# A minibinder against the DsbD N-terminal domain

The target is a thiol:disulfide interchange protein DsbD N-terminal domain-containing protein from Betaproteobacteria.

Target sequence: MKRLFTLLVVCCFSQAGANNLSNSNAEAFYRLSGKLIERNKLVLTYNIDHCCYIYKRSLSFNSLVAGAEISNVIFPTALQHKDEFFGDVEVYRGKLVIKMDVEISQAHQKLGALKLAAKHQGCSDEGICFLPEDNILSFSFLPGLD

Starting design: QELREIMVIYRRRRSRLMRMLYALEMQLEAKRNNPGGEEERRKLIKQLRRLIRQLAELDKEMIRAARAA

Here is the predicted structure of the unmutated complex.
Amino acid sequence: MKRLFTLLVVCCFSQAGANNLSNSNAEAFYRLSGKLIERNKLVLTYNIDHCCYIYKRSLSFNSLVAGAEISNVIFPTALQHKDEFFGDVEVYRGKLVIKMDVEISQAHQKLGALKLAAKHQGCSDEGICFLPEDNILSFSFLPGLD
Amino acid sequence: QELREIMVIYRRRRSRLMRMLYALEMQLEAKRNNPGGEEERRKLIKQLRRLIRQLAELDKEMIRAARAA
């Protein structure tokens, strides 16, 4: 059969429960991931679609765990940009790596988990601005290990 | 030829605009039951209308390009 139609994906062979959300993360314009290092360093990475950018001023990070605090957030050098929504702004494009310090109290280290709320807002070069989004990241670590 | 290249560019742009439409609809759904979220919903509807107009203009450009071939 020479005439192959692009079939809609009918068979969803998802990994066990991890990727049943087939469209949400793979097609997102802003994909966030993170790595907790030695329970005191956090490295966040935004992979920003080529059509789009993130406002530097929109970036904020908060611990959702009362015994953990975020500090010393290091932002890379931003690009200058002008758009119809906010005028002169600083933005990020492409791969954005943000480093920060985490302090987890001894009492909360026994829980073995950290939850972080990461907020961002961005627009496309097509002239579409998305609302601010919150992303929840969870980091697991073994209690008492250094 | 040149028309084929133009159609590839238009198809890619149209696909991207449709992905943006999906993303805005998901944000609108997330705000469906938020108390005091009326301003956010209004902004989303305005963006959706703008995106729909961009899609309509893109389709007109495709029709004109196909006719010129």

All structures here are computed rather than measured, and every outcome comes from comparing the scores of predicted interfaces.

## The target strand from G127 to F130 and its flanking loops

The first mutant, Q27E, is far inferior to the starting design by the score. Q27, on the binder's first helix, rests against target F130 and L131 and hydrogen bonds to the L131 backbone. The mutant cannot be placed reliably on the target. Glutamate has nearly the same shape but adds a negative charge and cannot donate a hydrogen bond, either of which could explain the loss.

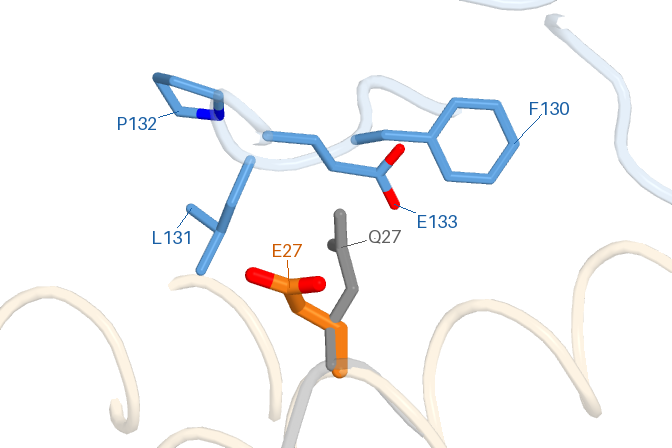
Q27E, overlaid on the earlier pose near target F130, L131 and E133, with the old side chain gray, the new one orange and target residues blue. Each close-up shows one of several predicted models, with close polar atoms joined by dashes; the text goes by what most predictions agree on, which may be fewer bonds.

L24R together with L51Y is predicted to impair binding severely. These leucines, one on each helix, both touch target I128, and L24 also meets F130. The mutant's position is uncertain. A charge and a bulky polar ring probably fit this hydrophobic patch poorly, though their effects cannot be separated.

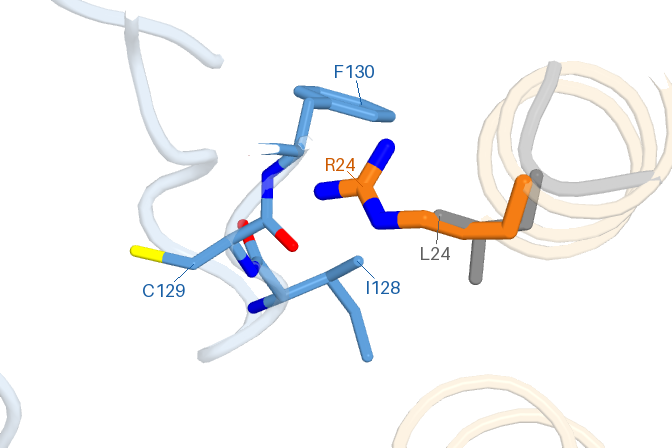
L24R, overlaid on the earlier pose near target I128, C129 and F130.

The pair E40K and Q47K, on the second helix, is inferior by the score. E40 lies against target L131, while Q47 hydrogen bonds to the backbone of target C129. With no dependable pose for the two lysines, contacts cannot tell us which is responsible.

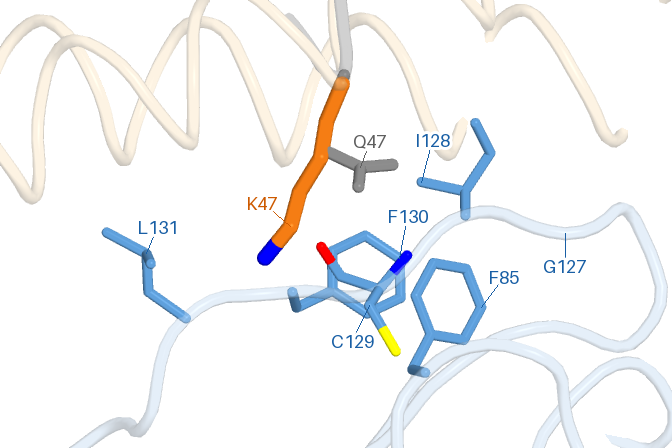
Q47K, overlaid on the earlier pose near target F85, I128 and C129.

Q54N leaves the score essentially unchanged. On the second helix, both glutamine and the shorter asparagine hydrogen bond to the backbone of target E126, so either amide seems able to reach. The starting sequence remains the working design.

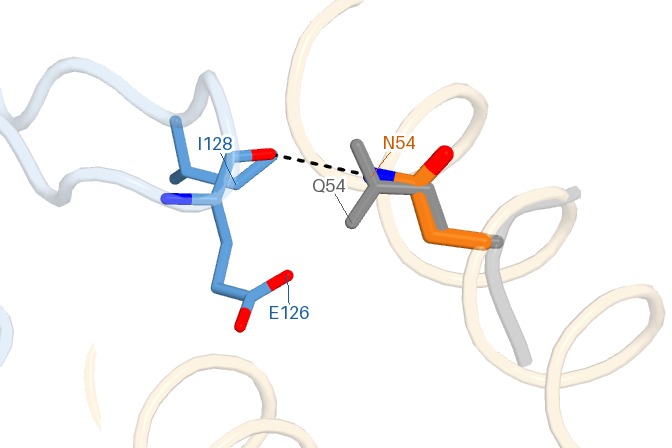
Q54N beside target E126 and I128.

Combining R13M with Q47G gives a far inferior score and no trustworthy pose. The changes remove the side chains that form a salt bridge with target E126 and a hydrogen bond with target C129, respectively. Glycine also tends to destabilize helices, so several causes are possible.

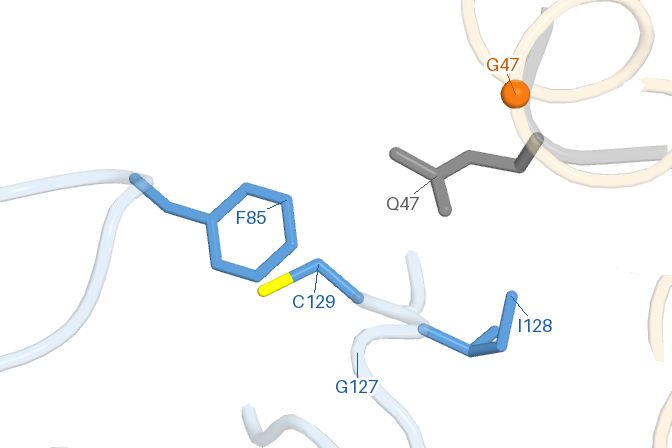
Q47G, overlaid on the earlier pose near target F85, I128 and C129.

L24W with Q47I is predicted to impair binding greatly, and the mutant finds no convincing position. Tryptophan may crowd target I128 and F130, where leucine fits, while isoleucine cannot supply the side-chain hydrogen bond to target C129. Either or both could matter.

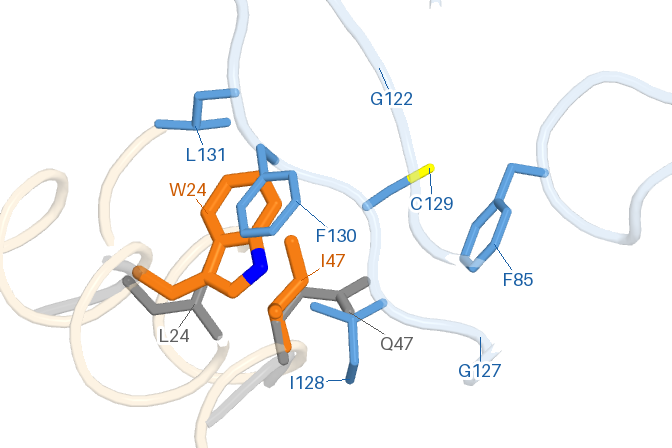
L24W and Q47I, overlaid on the earlier pose near target F85, I128, C129 and F130.

L17M paired with R50K is superior by the score, and both changes enter the working design. On the first helix, L17 touches target E126, whereas M17 has no consistent partner. On the second, K50 preserves arginine's salt bridge with target E84, its hydrogen bond to the G127 backbone and its contact with I128, but no longer packs against G127. Lysine evidently can do arginine's polar work, although the contacts do not explain the gain or assign it to either change.

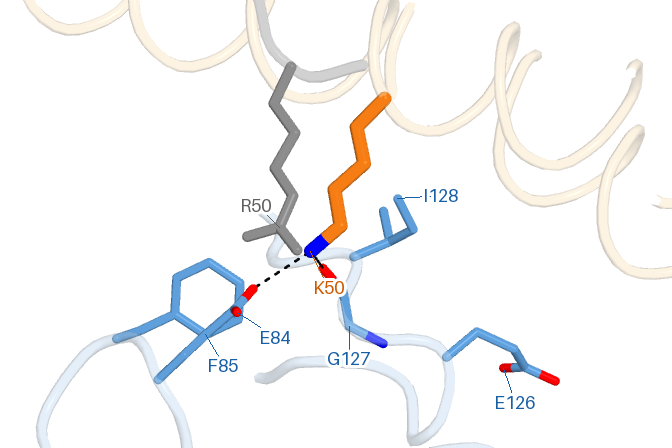
R50K beside target E84, G127 and I128.

Q27W plus L44W scores as far inferior to this new working design. Both original side chains touch target L131, and Q27 also bonds to its backbone. No reliable pose emerges, perhaps because the large rings cannot fit around that leucine.

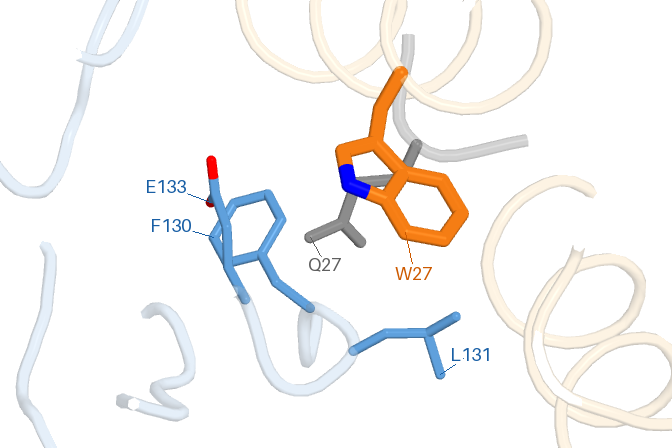
Q27W, overlaid on the earlier pose near target F130, L131 and E133.

For M20A with Q47L, the prediction is severely impaired binding and an unresolved position on the target. M20 reaches from the first helix to target F29, C51, S124 and I128, a span alanine is too short to fill. That is a plausible cause, but Q47L also removes the amide that bonds to target C129.

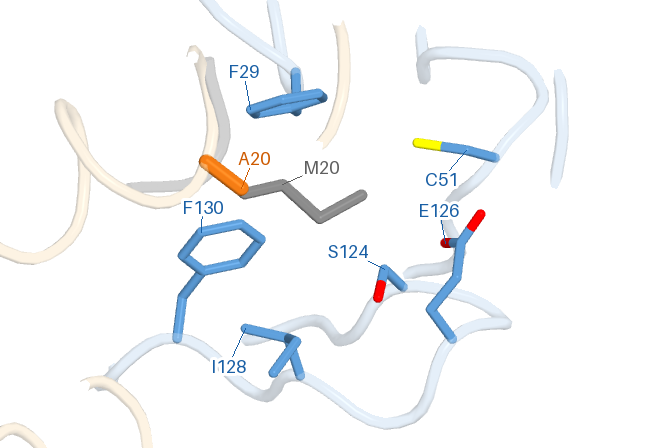
M20A, overlaid on the earlier pose near target F29, C51, S124 and I128.

Q47Y alone has no clear effect on the score and is not kept. Tyrosine exchanges the hydrogen bond to target C129 for packing against F85, I128 and C129. Meanwhile, binder R16 loses its salt bridge with target E126, and binder M20 leaves I128. The gains and losses may cancel, which suggests that packing can stand in for the hydrogen bond at position 47.

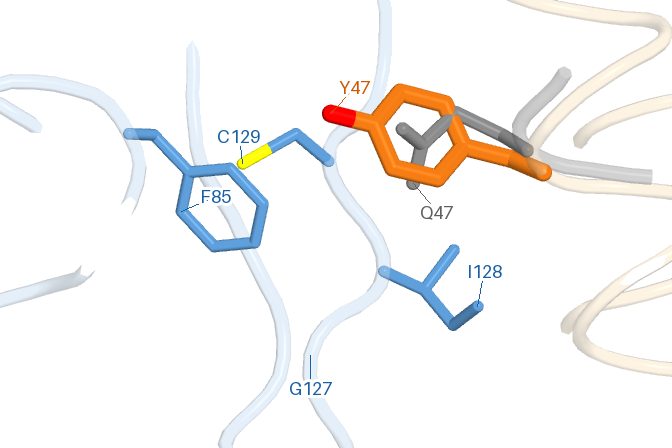
Q47Y beside target F85, I128 and C129.

## Around target C51, E126 and I128

R16T is predicted to improve binding and joins the working design. Threonine, on the first helix, keeps the contact with target C51 but gives up arginine's salt bridge with E126. Binder M17 now touches E126, while binder Q27 moves off target F130. Since binder R13 also pairs with E126, another arginine nearby may be redundant and add repulsion along the helix. A salt bridge is not automatically worth keeping.

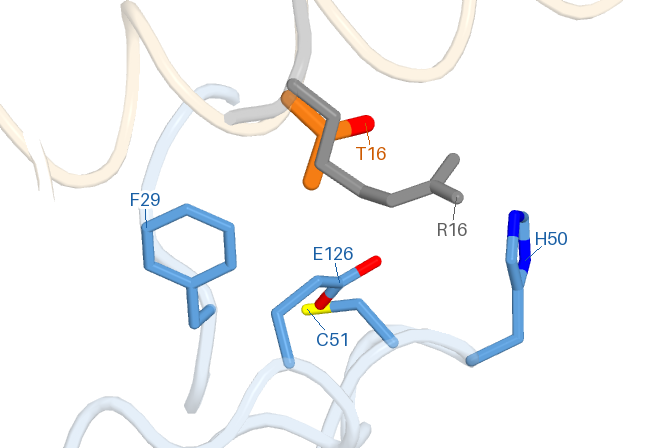
R16T beside target F29, C51 and E126.

By the score, L24V is inferior. Valine only grazes target I128 and F130, which leucine contacts well. Binder Q27 gains packing on F130 and Q47 on I128 and C129, but M20 loses I128, M17 loses E126, and Q27 loses a hydrogen bond to target E133. Hydrophobicity alone seems insufficient at position 24: the side chain also needs reach.

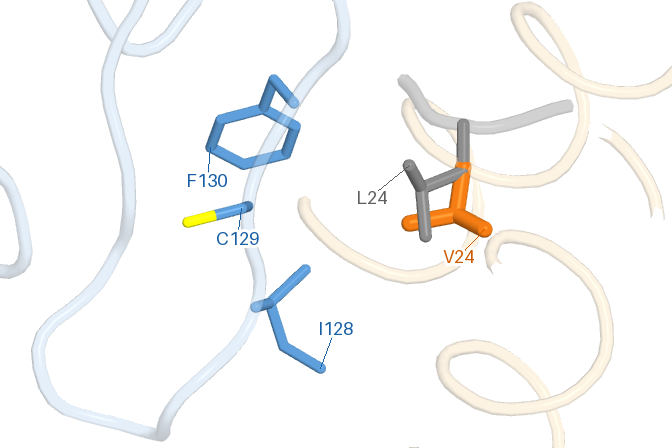
L24V beside target I128, C129 and F130.

Q54G is predicted to impair binding. Glycine loses the hydrogen bond to the target E126 backbone and makes no lasting contact of its own. Binder M20 picks up a contact with E126, apparently too little to make up for the missing side chain or a more flexible helix.

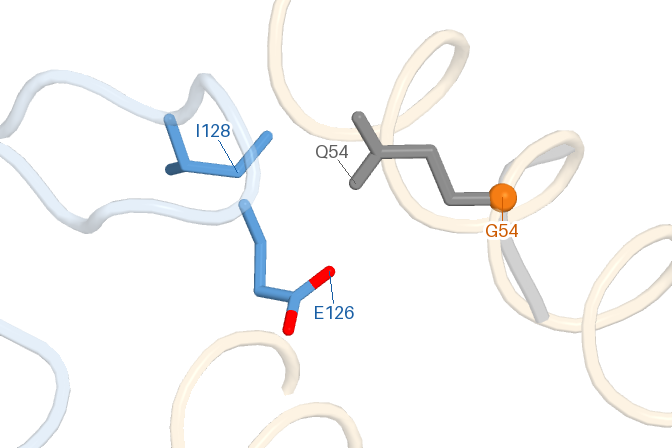
Q54G beside target E126 and I128.

The mutant Q47W also comes out inferior by the score. Tryptophan replaces the hydrogen bond with packing against target I128 and C129, and binder M20 again loses I128. Unlike tyrosine, it does not engage target F85, so its bulk may disturb the interface with less in return.

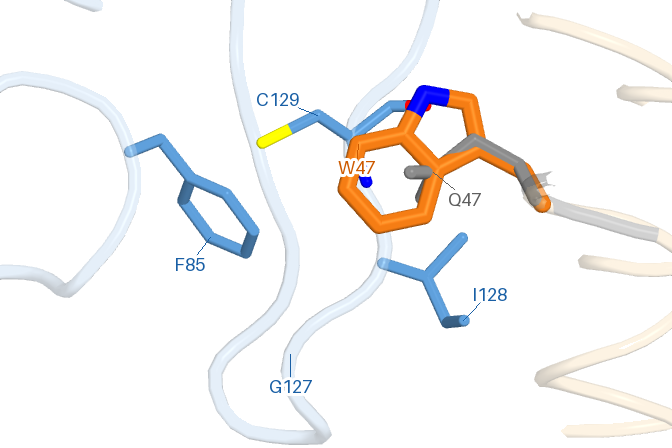
Q47W beside target F85, I128 and C129.

With L24F and Q54Y together, predicted binding stays about the same, and neither is kept. F24 retains the contacts with target I128 and F130, while Y54 trades the E126 backbone bond for packing on I128. Binder M20 loses target C51, and binder Q27 loses both its packing and its hydrogen bond at target L131. The rings are tolerated as a pair, though one could be offsetting the other.

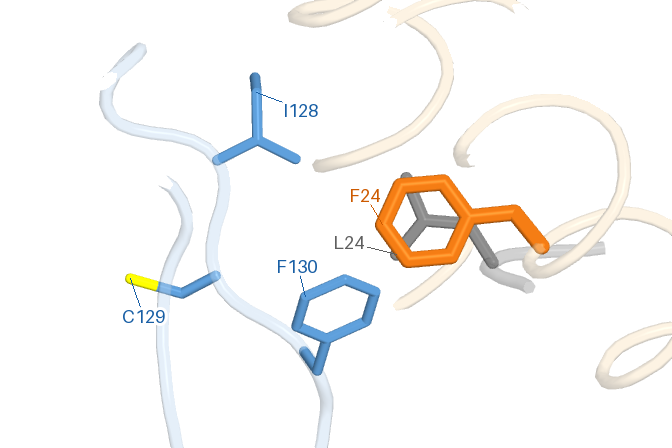
L24F beside target I128, C129 and F130.

## The target loops at F29, L131 and F85

R19P is far inferior by the score. R19, on the first helix, forms salt bridges with target E27 and D49, hydrogen bonds to the E27 backbone and lies against F29. Proline retains only F29, and the binder shifts, bringing its A23 against target N25 and its Q27 against target F130. Proline also disrupts helices, so the penalty may reflect both lost polar contacts and a strained backbone.

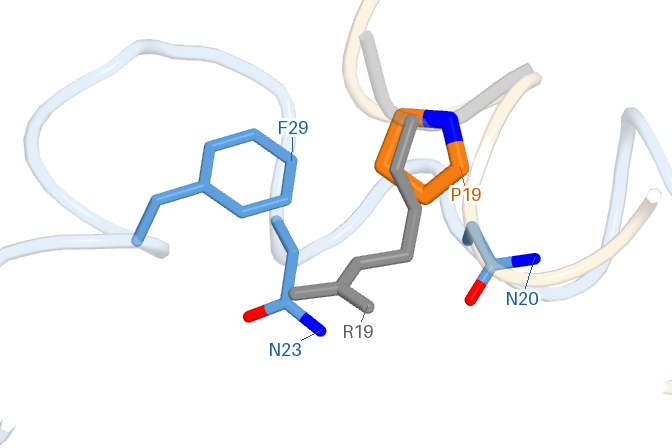
R19P near target N20, N23 and F29, with the old binder overlaid on the new pose.

K43A makes little difference to the score and is not carried forward. K43, on the second helix, has no persistent target partner, and alanine only brushes target L131. This position seems peripheral to the interface.

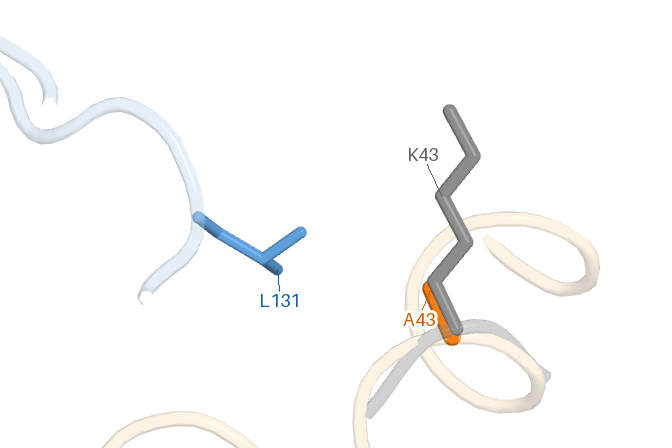
K43A beside target L131.

Q47M is predicted to improve binding greatly and becomes the working design. Methionine gives up the hydrogen bond to target C129 and packs against F85, I128 and C129. Binder Q27 regains target F130 and binder K50 regains packing on G127, while M17 leaves E126. Tyrosine reaches the same target residues, but both it and tryptophan cost binder M20 its contact with I128. Methionine preserves that contact, probably because its slender, flexible chain fills the space without crowding.

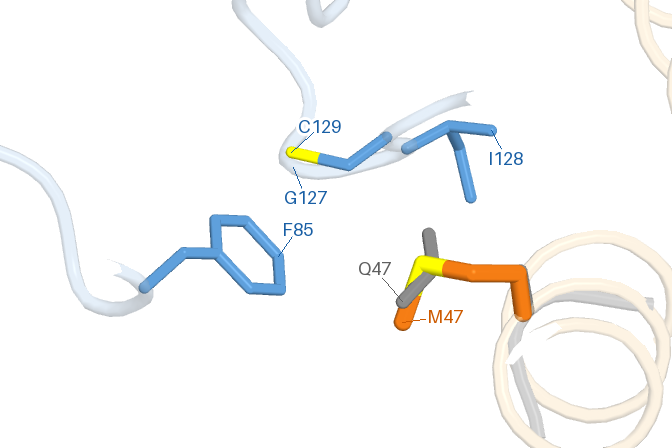
Q47M near target F85, I128 and C129, with the old binder overlaid on the new pose.

## What the target wants from a binder

The best design carries R16T, L17M, Q47M and R50K. It is far superior to the start by the score, and its interface is predicted with confidence.

Final design: QELREIMVIYRRRRSTMMRMLYALEMQLEAKRNNPGGEEERRKLIKMLRKLIRQLAELDKEMIRAARAA

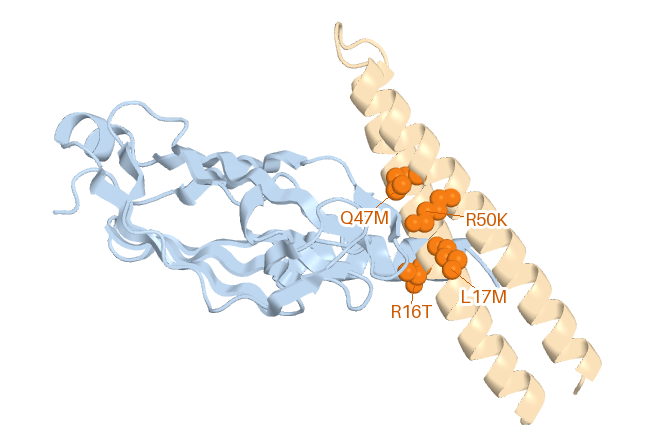
The whole final complex, with the target pale blue, the binder pale orange and side chains that differ from the start as orange spheres.

The predictions favor well-fitted hydrophobic side chains around target I128 and F130, supplied by binder M20, A23, L24, M47 and L51. The clearest preferences are for flexible methionine at 47, which also reaches target F85, and for leucine over valine at 24. Binder K31, E40 and L44 extend the packing to target L131, although none is tested alone.

Around this core, the predictions favor keeping the binder's polar anchors: glutamine at 27 for the target's L131 backbone and E133, and arginine at 19 for its E27 and D49. Position 54 accepts either amide for the target's E126 backbone. Binder R13 and K50 retain salt bridges with target E126 and E84, though their individual worth is unresolved. At position 16, threonine is preferred to arginine.

The changes to avoid, by prediction, are glutamate at 27, proline at 19, valine at 24, glycine at 54 and tryptophan at 47. Paired changes also caution against shrinking M20, putting charge or tryptophan at 24, and crowding target L131 with large rings.